# A minibinder against a DUF190 domain-containing protein

The target was a DUF190 domain-containing protein from Aciditerrimonas ferrireducens.

Target sequence: MATAVERRGGECERARRLVVYATEEDRVGKEPLWSWLVEQARELGLAGATVWRGVDGLGRSGRLRSDRFPDADDGFPMVVEVVDAAERIGRLLEELVAVEPDVLATLEEVDLYRPEAPSHPLDESGDH

Starting binder: MKKLLYLTAKAPIAVYWDGDEVEYEEDEDTYLTVHYENDEGEEETIDIIYPKPFPDTIKELKEKYKEYEKEAEKVLKELS

Computed backbone of the complex, before any changes:
């Protein structure tokens, strides 16, 4: 398609998406696991993280539908998502496994798209 | 004919940092996903932004369930 032919190399970047599934009650020492993981990401130079607090499946009885997470007695599910260069994600995962070898996590290769250049129609071809 | 099956409820906490400071931005809204059965008996979803913060506890979430359910039913009725 013509759009793909006009695409600049700097607009997409290979990255890695790490998703860690925890709960409010998971700990590393005295610190919640999700909070500890965010601090490790910062210390290793990752750009940021997204944390989701929530439940999967809340039916008419208030019962959780999904069995992927602990029941309500373990507090809310806390899901930590990080997208960054594969090297930094790899180092973060190594730190995580060192303290929680049974952690539930997923890894996915992604293309990180940066669309801000299209708002400048005449000079989108910068050295990015 | 659209039938509510279940809800999911969550809120993002955007986390970013500039140097040594971690900044948390708590969302003022709760994100509901309505799972429903359509007229053909198939499961579909629709997303609702509920304009109240996510509850602090599971007990509070269960107390809020009726409000979430009422909003979901309203949206499903409007689709019919």
């Amino acid at each position: 398609m013509a759009t793909a032919v006009e695409r600049r190399g700097g607009e997409c970047e290979r990255a890695r998406r790490l998703v860690v599934y925890a709960t409010e009650e998971d700990r590393v020492g005295k610190e919640p696991l999700w909070s500890w993981l965010v601090e490790q990401a910062r210390e290793l130079g990752l750009a940021g993280a997204t944390v989701w607090r929530g439940v999967d499946g809340l039916g008419r009885s208030g019962r959780l539908r999904s069995d992927r997470f602990p029941d309500a007695d373990d507090g809310f599910p806390m899901v930590v998502e990080v997208v960054d260069a594969a090297e930094r994600i790899g180092r973060l995962l190594e730190e995580l496994v060192a303290v929680e070898p049974d952690v539930l996590a997923t890894l996915e290769e992604v293309d990180l798209y940066r669309p801000e250049a299209p708002s400048h129609p005449l000079d989108e071809s910068g050295d990015h | 004919m659209k039938k509510l099956l279940y809800l999911t409820a969550k809120a993002p906490i955007a986390v970013y940092w500039d140097g040594d400071e971690v900044e948390y931005e708590e969302d003022e809204d709760t994100y509901l996903t309505v799972h429903y059965e359509n007229d053909e008996g198939e499961e579909e979803t629709i997303d609702i932004i509920y304009p109240k913060p996510f509850p602090d506890t599971i007990k509070e979430l269960k107390e809020k369930y009726k409000e979430y359910e009422k909003e979901a039913e309203k949206v499903l009725k409007e689709l019919s």

All structures and outcomes here are computed predictions, untested by experiment.

## The paired strands

The first mutant combined Ala11→Arg, Pro12→Thr and Ala14→Leu in the binder's first strand. Ala11 had shared backbone hydrogen bonding with target Arg53, Pro12 had rested on target Trp52, and Ala14 had grazed target Ala49. The changes were predicted to impair binding, and no reliable complex emerged. An arginine beside target Arg53 may have brought crowding or charge repulsion.

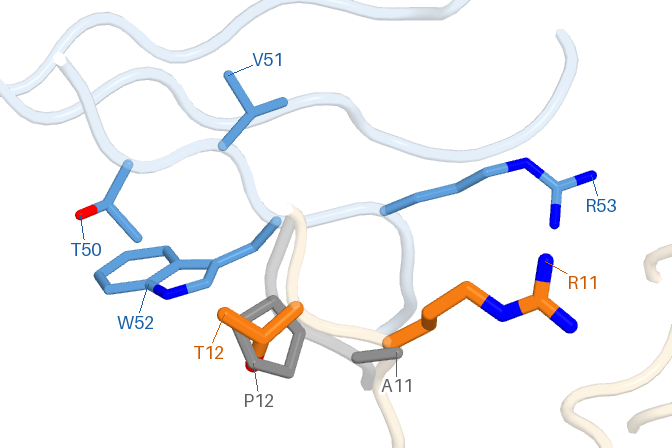
Ala11→Arg and Pro12→Thr near target Val51, Trp52 and Arg53, with old side chains gray, new ones orange and target residues blue. Each close-up shows one of several predicted models, with close polar atoms joined by dashes; the text counts only contacts that most of the models share.

Ile13→Pro, Trp17→Phe and Phe54→Val came next. Ile13 had paired with and packed against target Val51. Trp17 had lain on target Ala41, Arg42 and Leu46 through Gly48, hydrogen bonding to the Leu46 backbone, while the binder's loop residue Phe54 had covered target Arg53, Gly54 and Phe76. The result was a predicted loss, with the binder's placement uncertain. Proline has no backbone NH to donate, so it may have broken the strand pairing at position 13.

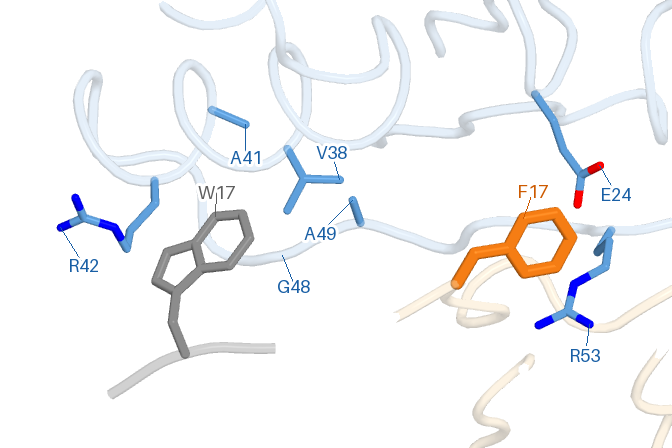
Trp17→Phe, laid onto the earlier pose, near target Val38, Ala41, Arg42 and Gly48.

Leu4→Glu and Leu7→Val altered the first strand, and Glu69→Pro the helix. Only Leu7 had held a steady contact, pairing with the backbone of target Leu58. This mutant was predicted to impair binding and could not be docked with confidence. Proline may have distorted the helix, although the three effects were inseparable.

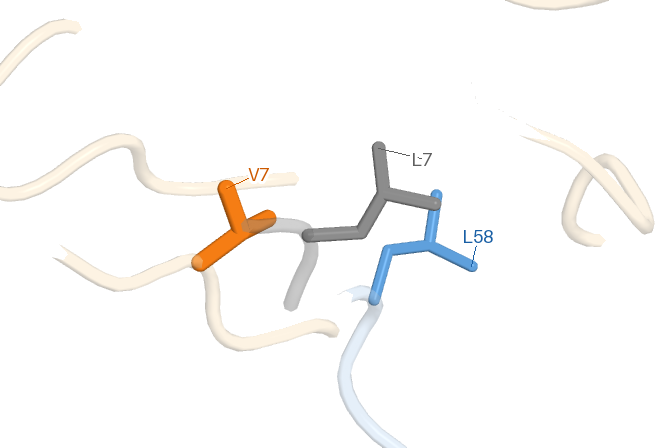
Leu7→Val beside target Leu58.

Ile13→Met replaced the partner of target Val51, while Pro55→Gln changed a loop residue that had brushed target Arg53 and Phe76. A predicted loss followed, without a dependable binding mode. Both changes introduced flexibility, perhaps at the expense of a strand and loop already shaped for the target.

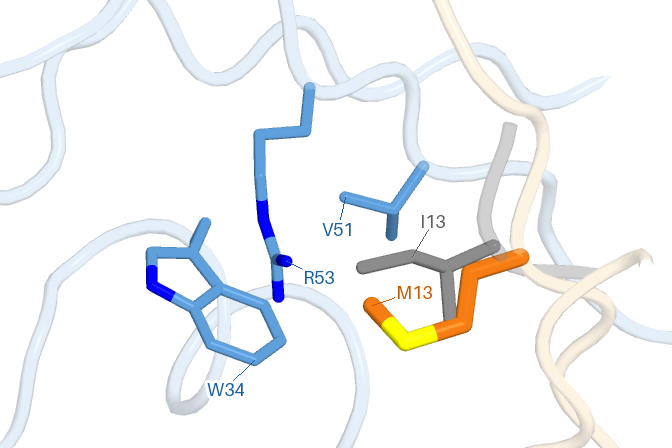
Ile13→Met near target Trp34, Val51 and Arg53.

Tyr16→Phe in the first strand and Glu69→Asp in the helix involved residues with no lasting target contact. Predicted binding was essentially unchanged, and the starting design remained the parent sequence. Phe16 only skimmed target Ala47, and Asp69 target Arg60, as might be expected of conservative changes at the margins.

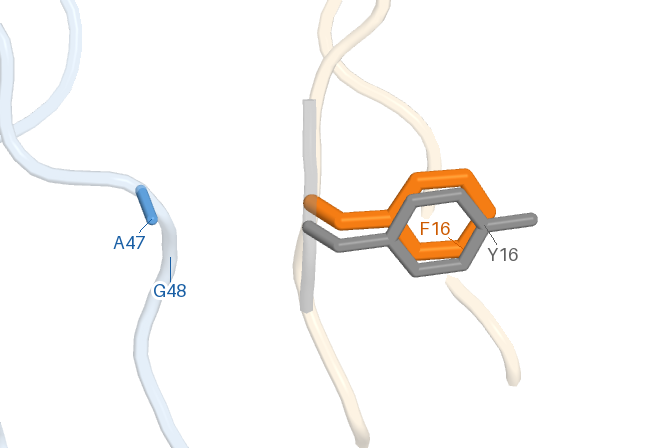
Tyr16→Phe near target Ala47 and Gly48.

Thr8→Phe and Ala11→Trp put aromatic rings into the first strand, where Thr8 had leaned on target Asp56 and Ala11 had paired with target Arg53. Together they were predicted to impair binding, leaving no trustworthy pose. Both large replacements for Ala11 had now appeared in losses, suggesting limited room there, though neither was tested alone.

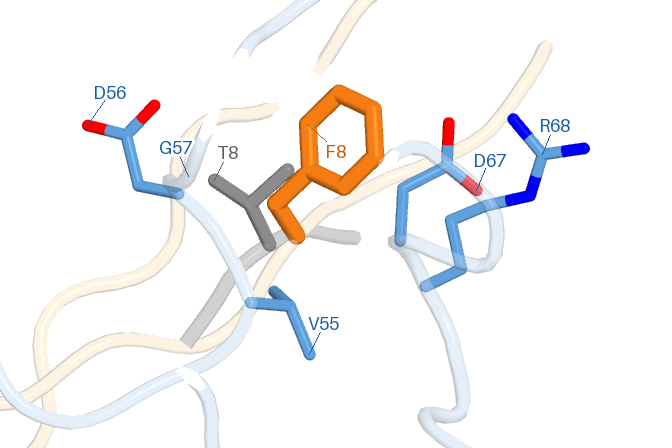
Thr8→Phe near target Val55, Asp56 and Gly57.

## The target's helix and the Phe76 patch

Pro12→Gly removed the ring lying on target Trp52, and Trp17→Phe trimmed the one spanning target Ala41, Arg42 and the following loop. The pair was predicted to improve binding and became the parent sequence. Gly12 made only glancing contact with target Val51 and Trp52. Phe17 gave up the hydrogen bond to target Leu46 but kept the packing and reached target Val38, while the backbone of binder Gly19 bonded to target Arg42. The smaller ring may have seated better, or glycine may have relaxed the strand. Either way, the earlier loss involving Phe17 probably came from its companion changes.

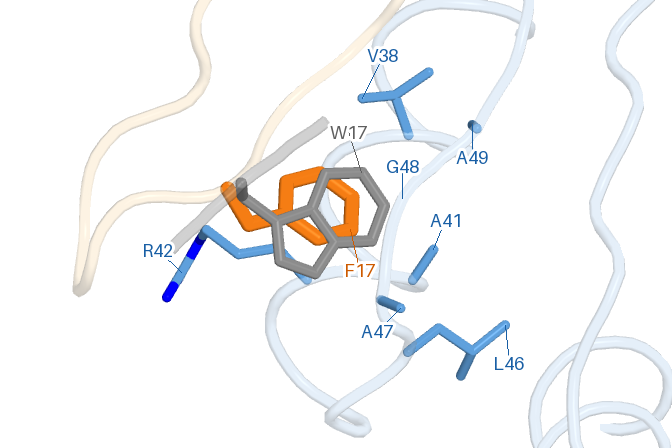
Trp17→Phe among target Val38, Ala41, Arg42 and Leu46 through Ala49.

The binder's Asp56→Pro changed a loop residue whose backbone had bonded to target Arg53, and Leu61→Phe enlarged a helix residue nestled against target Val55, Leu58 and Phe76. The predicted loss was large, and no convincing complex formed. Proline may have reshaped the loop, or the phenyl ring may have overfilled a snug site.

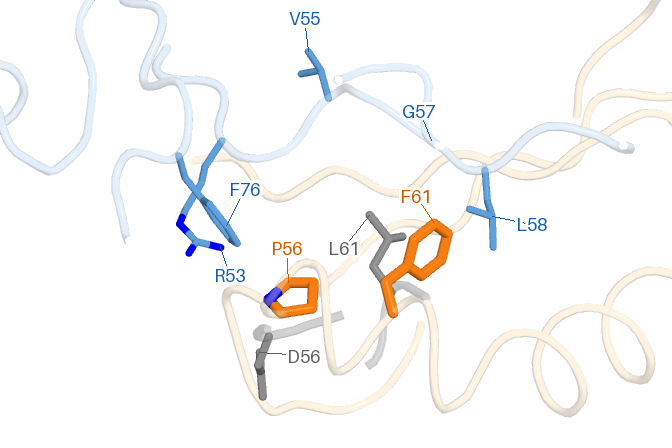
Binder Leu61→Phe and Asp56→Pro near target Arg53, Val55, Leu58 and Phe76.

Phe17→Asp placed a charge where the ring had met the target's helix, and Ile58→Leu reshaped a helix residue touching target Pro70, Gly75 and Phe76. These changes were predicted to impair binding. Asp17 found no steady partner, binder Leu58 retained only target Phe76, and binder Asp20 lost its salt bridge to target Arg42. Extra packing by binder Ile13 and Ala14 did not compensate. A carboxylate was probably a poor cover for the largely nonpolar site at position 17.

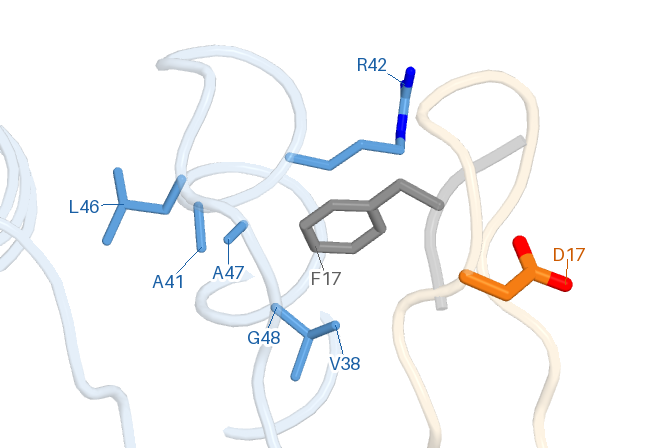
Phe17→Asp near target Val38, Ala41, Arg42 and Leu46.

Leu7→Tyr and Ala14→Gly changed strand residues that had, respectively, paired with target Leu58 and grazed target Ala49. There was no clear predicted gain or loss, so the parent sequence stayed. Tyr7 preserved the backbone pairing and added packing on target Leu58, while Gly14 had no lasting contact. Contacts gained and lost elsewhere may have cancelled out.

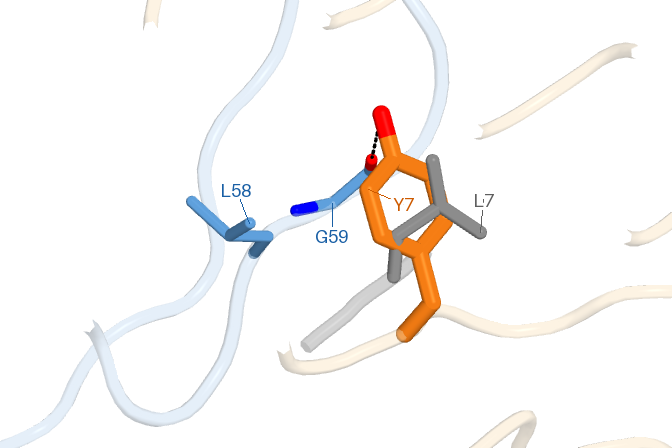
Leu7→Tyr beside target Leu58 and Gly59.

## The second strand and neighbouring loops

Glu26→Leu removed a salt bridge from the binder's second strand to target Arg53, while Glu73→Asp shortened a helix residue with no stable target contact. The mutant gave a predicted loss. Neither new residue engaged the target, and binder Tyr65 slipped off target Gly59. Giving up the salt bridge with nothing in return was a plausible cause.

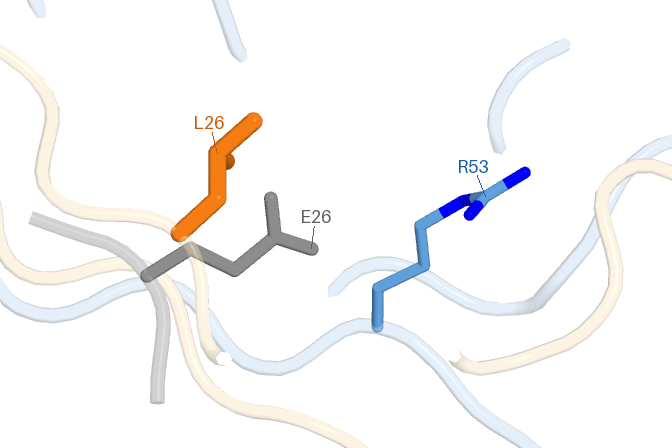
Glu26→Leu near target Arg53.

Val15→Pro, Glu26→Tyr and Ile58→Tyr were tried together. Val15 had paired with and packed on target Ala49, Glu26 had bridged to target Arg53, and Ile58 had touched target Pro70, Gly75 and Phe76. This combination was predicted to improve binding, and all three changes entered the parent sequence. Pro15 traded backbone bonding for packing on target Val38, Ala49 and Val51. Tyr58 lay against target Ala72 and Phe76 and hydrogen bonded to the target's Gly75 backbone. Tyr26 merely brushed target Trp34, which binder Ile13 now packed against. The new packing apparently outweighed the losses, including the salt bridges from binder Glu26 and Asp20, but no single change could be credited.

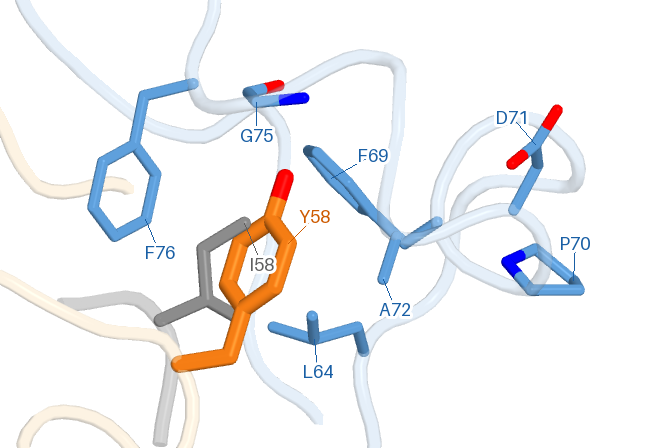
Ile58→Tyr near target Phe69, Ala72, Gly75 and Phe76.

Leu4→Asn, Glu21→Arg and Tyr26→Gly affected peripheral residues: Leu4 had no steady partner, while Glu21 and Tyr26 had lightly touched target Arg42 and Trp34, respectively. The changes were predicted to impair binding severely, and the pose became unreliable. Such faint contacts did not explain this; glycine in the second strand may have weakened the binder's own sheet.

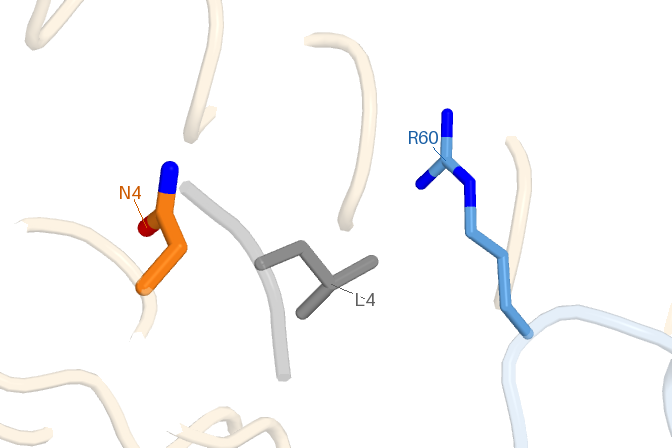
Leu4→Asn, laid onto the earlier pose, near target Arg60.

Another mutant joined Leu4→Val with Gly19→Leu and Phe54→Val. Leu4 had lacked stable contact, the Gly19 backbone had bonded to target Arg42, and Phe54 had spanned target Arg53, Gly54 and Phe76. A large predicted loss resulted, with no well-defined complex. Val54 had appeared in an earlier loss too, and was probably too short to fill the ring's place.

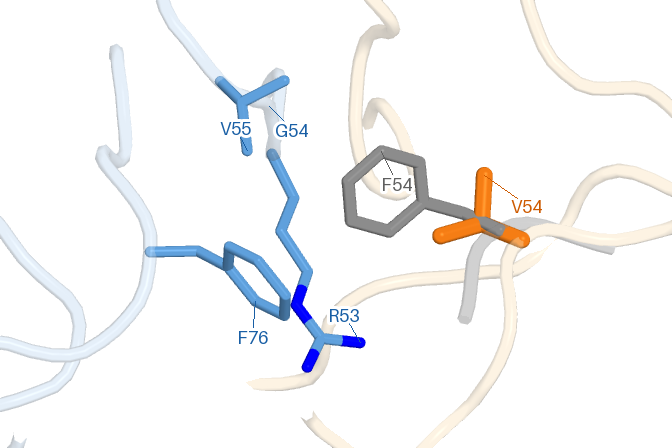
Phe54→Val, laid onto the earlier pose, near target Arg53, Gly54 and Phe76.

## The two ends of the first strand

Thr8→Asp was made alone, at a residue by then only just touching target Val55 and Asp56. It was predicted to improve binding and was carried forward. Asp8 packed on target Asp56 and hydrogen bonded to the target's Gly57 backbone. Binder Leu7 gained backbone pairing with target Gly57, and binder Tyr6 settled onto target Gly57 and Arg60. The short polar side chain seems to have secured this end of the strand well enough to offset the nearby negative charge of target Asp56.

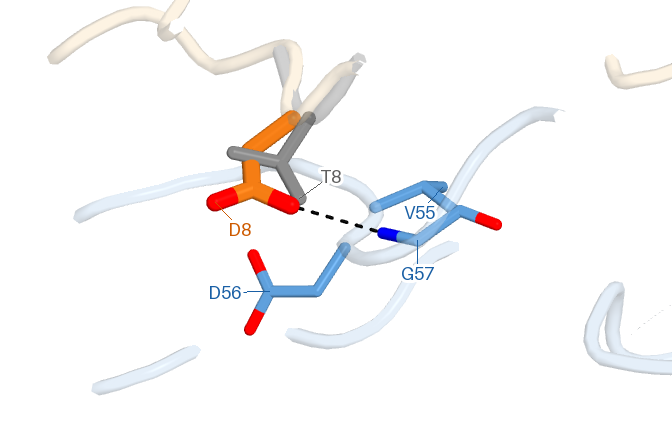
Thr8→Asp beside target Val55, Asp56 and Gly57.

Gly19→Glu and Glu21→Lys changed the loop following the first strand, where Gly19 had bonded to target Arg42 through its backbone and Glu21 had grazed the same residue. They brought a predicted gain, and both joined the parent sequence. Glu19 kept the backbone bond, and Lys21 lightly touched target Glu39 and Arg42. The contacts hardly explained the gain, though the rearranged charges may have better complemented that target pair.

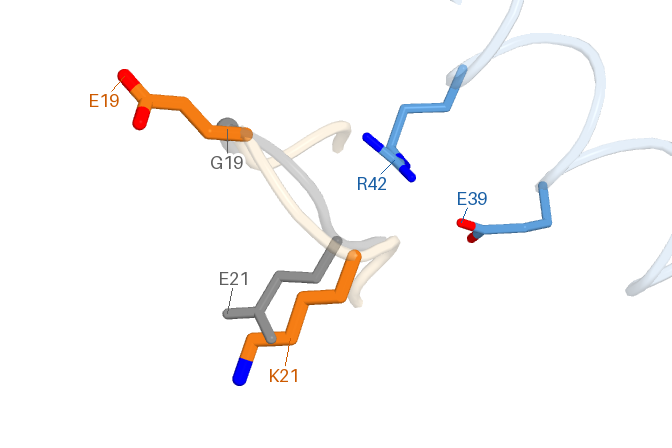
Gly19→Glu and Glu21→Lys near target Glu39 and Arg42.

Tyr6→Phe, Phe17→Met and Phe54→Tyr altered three aromatic residues. Tyr6 had packed on target Gly57 and Arg60, hydrogen bonding to the latter; Phe17 had covered the target's helix and adjoining loop; Phe54 had lain on target Arg53, Gly54 and Phe76. The mutant was predicted to impair binding sharply. Phe6, lacking the hydroxyl, touched only target Gly59, and Met17 retained just target Arg42 and Gly48. Tyr54 bonded to the target's Val55 backbone but left Arg53. Thinner contact at both ends of the strand probably contributed.

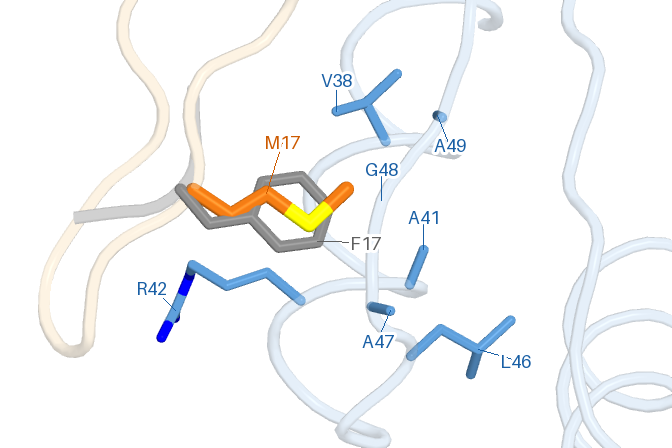
Phe17→Met near target Val38, Ala41, Arg42 and Gly48.

Ala9→Ile enlarged a strand residue paired with target Val55, and Lys59→Phe replaced a helix residue with no steady target contact. The predicted loss was large, with the binder's position unresolved. A branched side chain at position 9 may have wedged the paired strands apart.

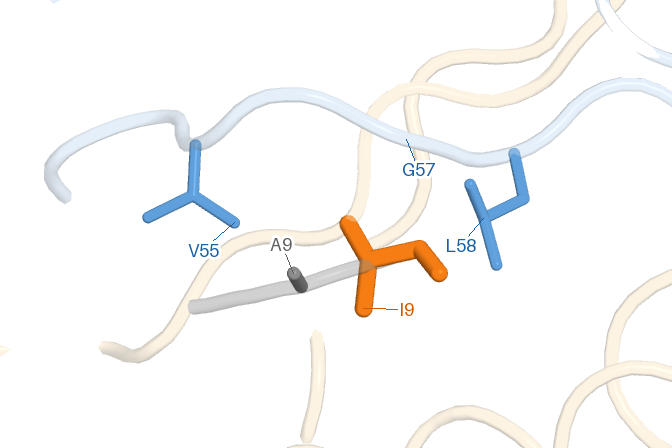
Ala9→Ile near target Val55, Gly57 and Leu58.

Leu5→Lys, Lys10→Tyr and Phe54→Tyr were combined. Leu5 had skimmed target Gly59 and Arg60, Lys10 had rested on target Trp52, and Phe54 had covered target Arg53, Gly54 and Phe76. These changes were predicted to impair binding greatly. Tyr10 reached target Trp52, Gly54 and Val55, but Lys5 made no lasting contact and Tyr54 left target Gly54. Binder Tyr6 lost target Arg60, and binder Leu7 lost its pairing with target Gly57. Added packing mid-strand apparently could not make up for the loosened end.

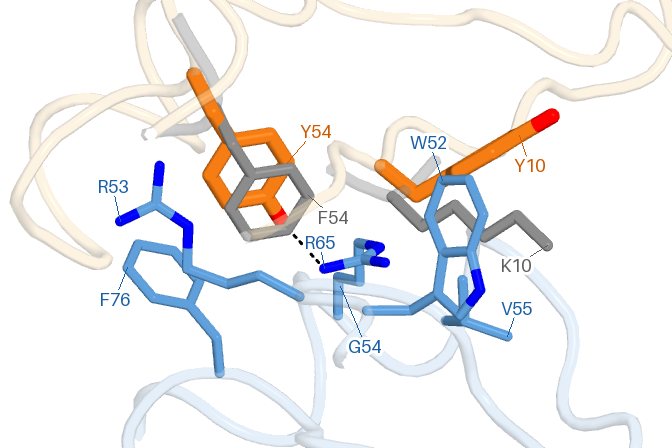
Phe54→Tyr and Lys10→Tyr near target Trp52, Arg53, Gly54 and Phe76.

## The whole interface

The best design carried Thr8→Asp, Pro12→Gly, Val15→Pro, Trp17→Phe, Gly19→Glu, Glu21→Lys, Glu26→Tyr and Ile58→Tyr. It showed a large predicted gain over the start, with a confidently modelled interface.

Final binder: MKKLLYLDAKAGIAPYFDEDKVEYEYDEDTYLTVHYENDEGEEETIDIIYPKPFPDTYKELKEKYKEYEKEAEKVLKELS

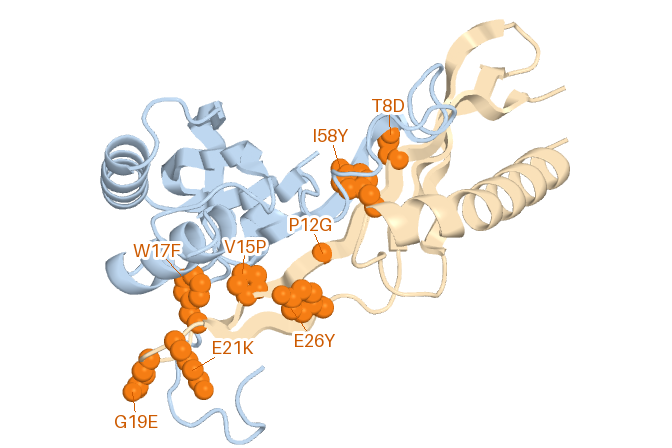
The final complex, with the target pale blue, the binder pale orange and side chains differing from the start as orange spheres.

The predictions favored a binder strand that paired through positions 7, 9, 11 and 13 with the target's backbone from Val51 to Leu58. Small alanines suited binder positions 9 and 11, and isoleucine suited 13. At one end, binder Tyr6 and Asp8 hydrogen bonded to target Arg60 and Gly57; Asp8 was the only change shown to give a predicted gain alone. At the other, binder Pro15 and Phe17, with Val22 and Tyr24, covered the target's helix around Val38, while binder Glu19 and Lys21 lay near target Arg42 and Glu39. Target Phe76 was best matched by a hydrophobic cluster of binder Phe54, Tyr58 and Leu61.

The predictions argued against bulk at binder positions 8, 9, 11 and 61, proline at 13 or within the helix, aspartate or methionine at 17, and valine or tyrosine at 54. All of these were tested alongside other changes, so each remains a caution rather than an isolated cause.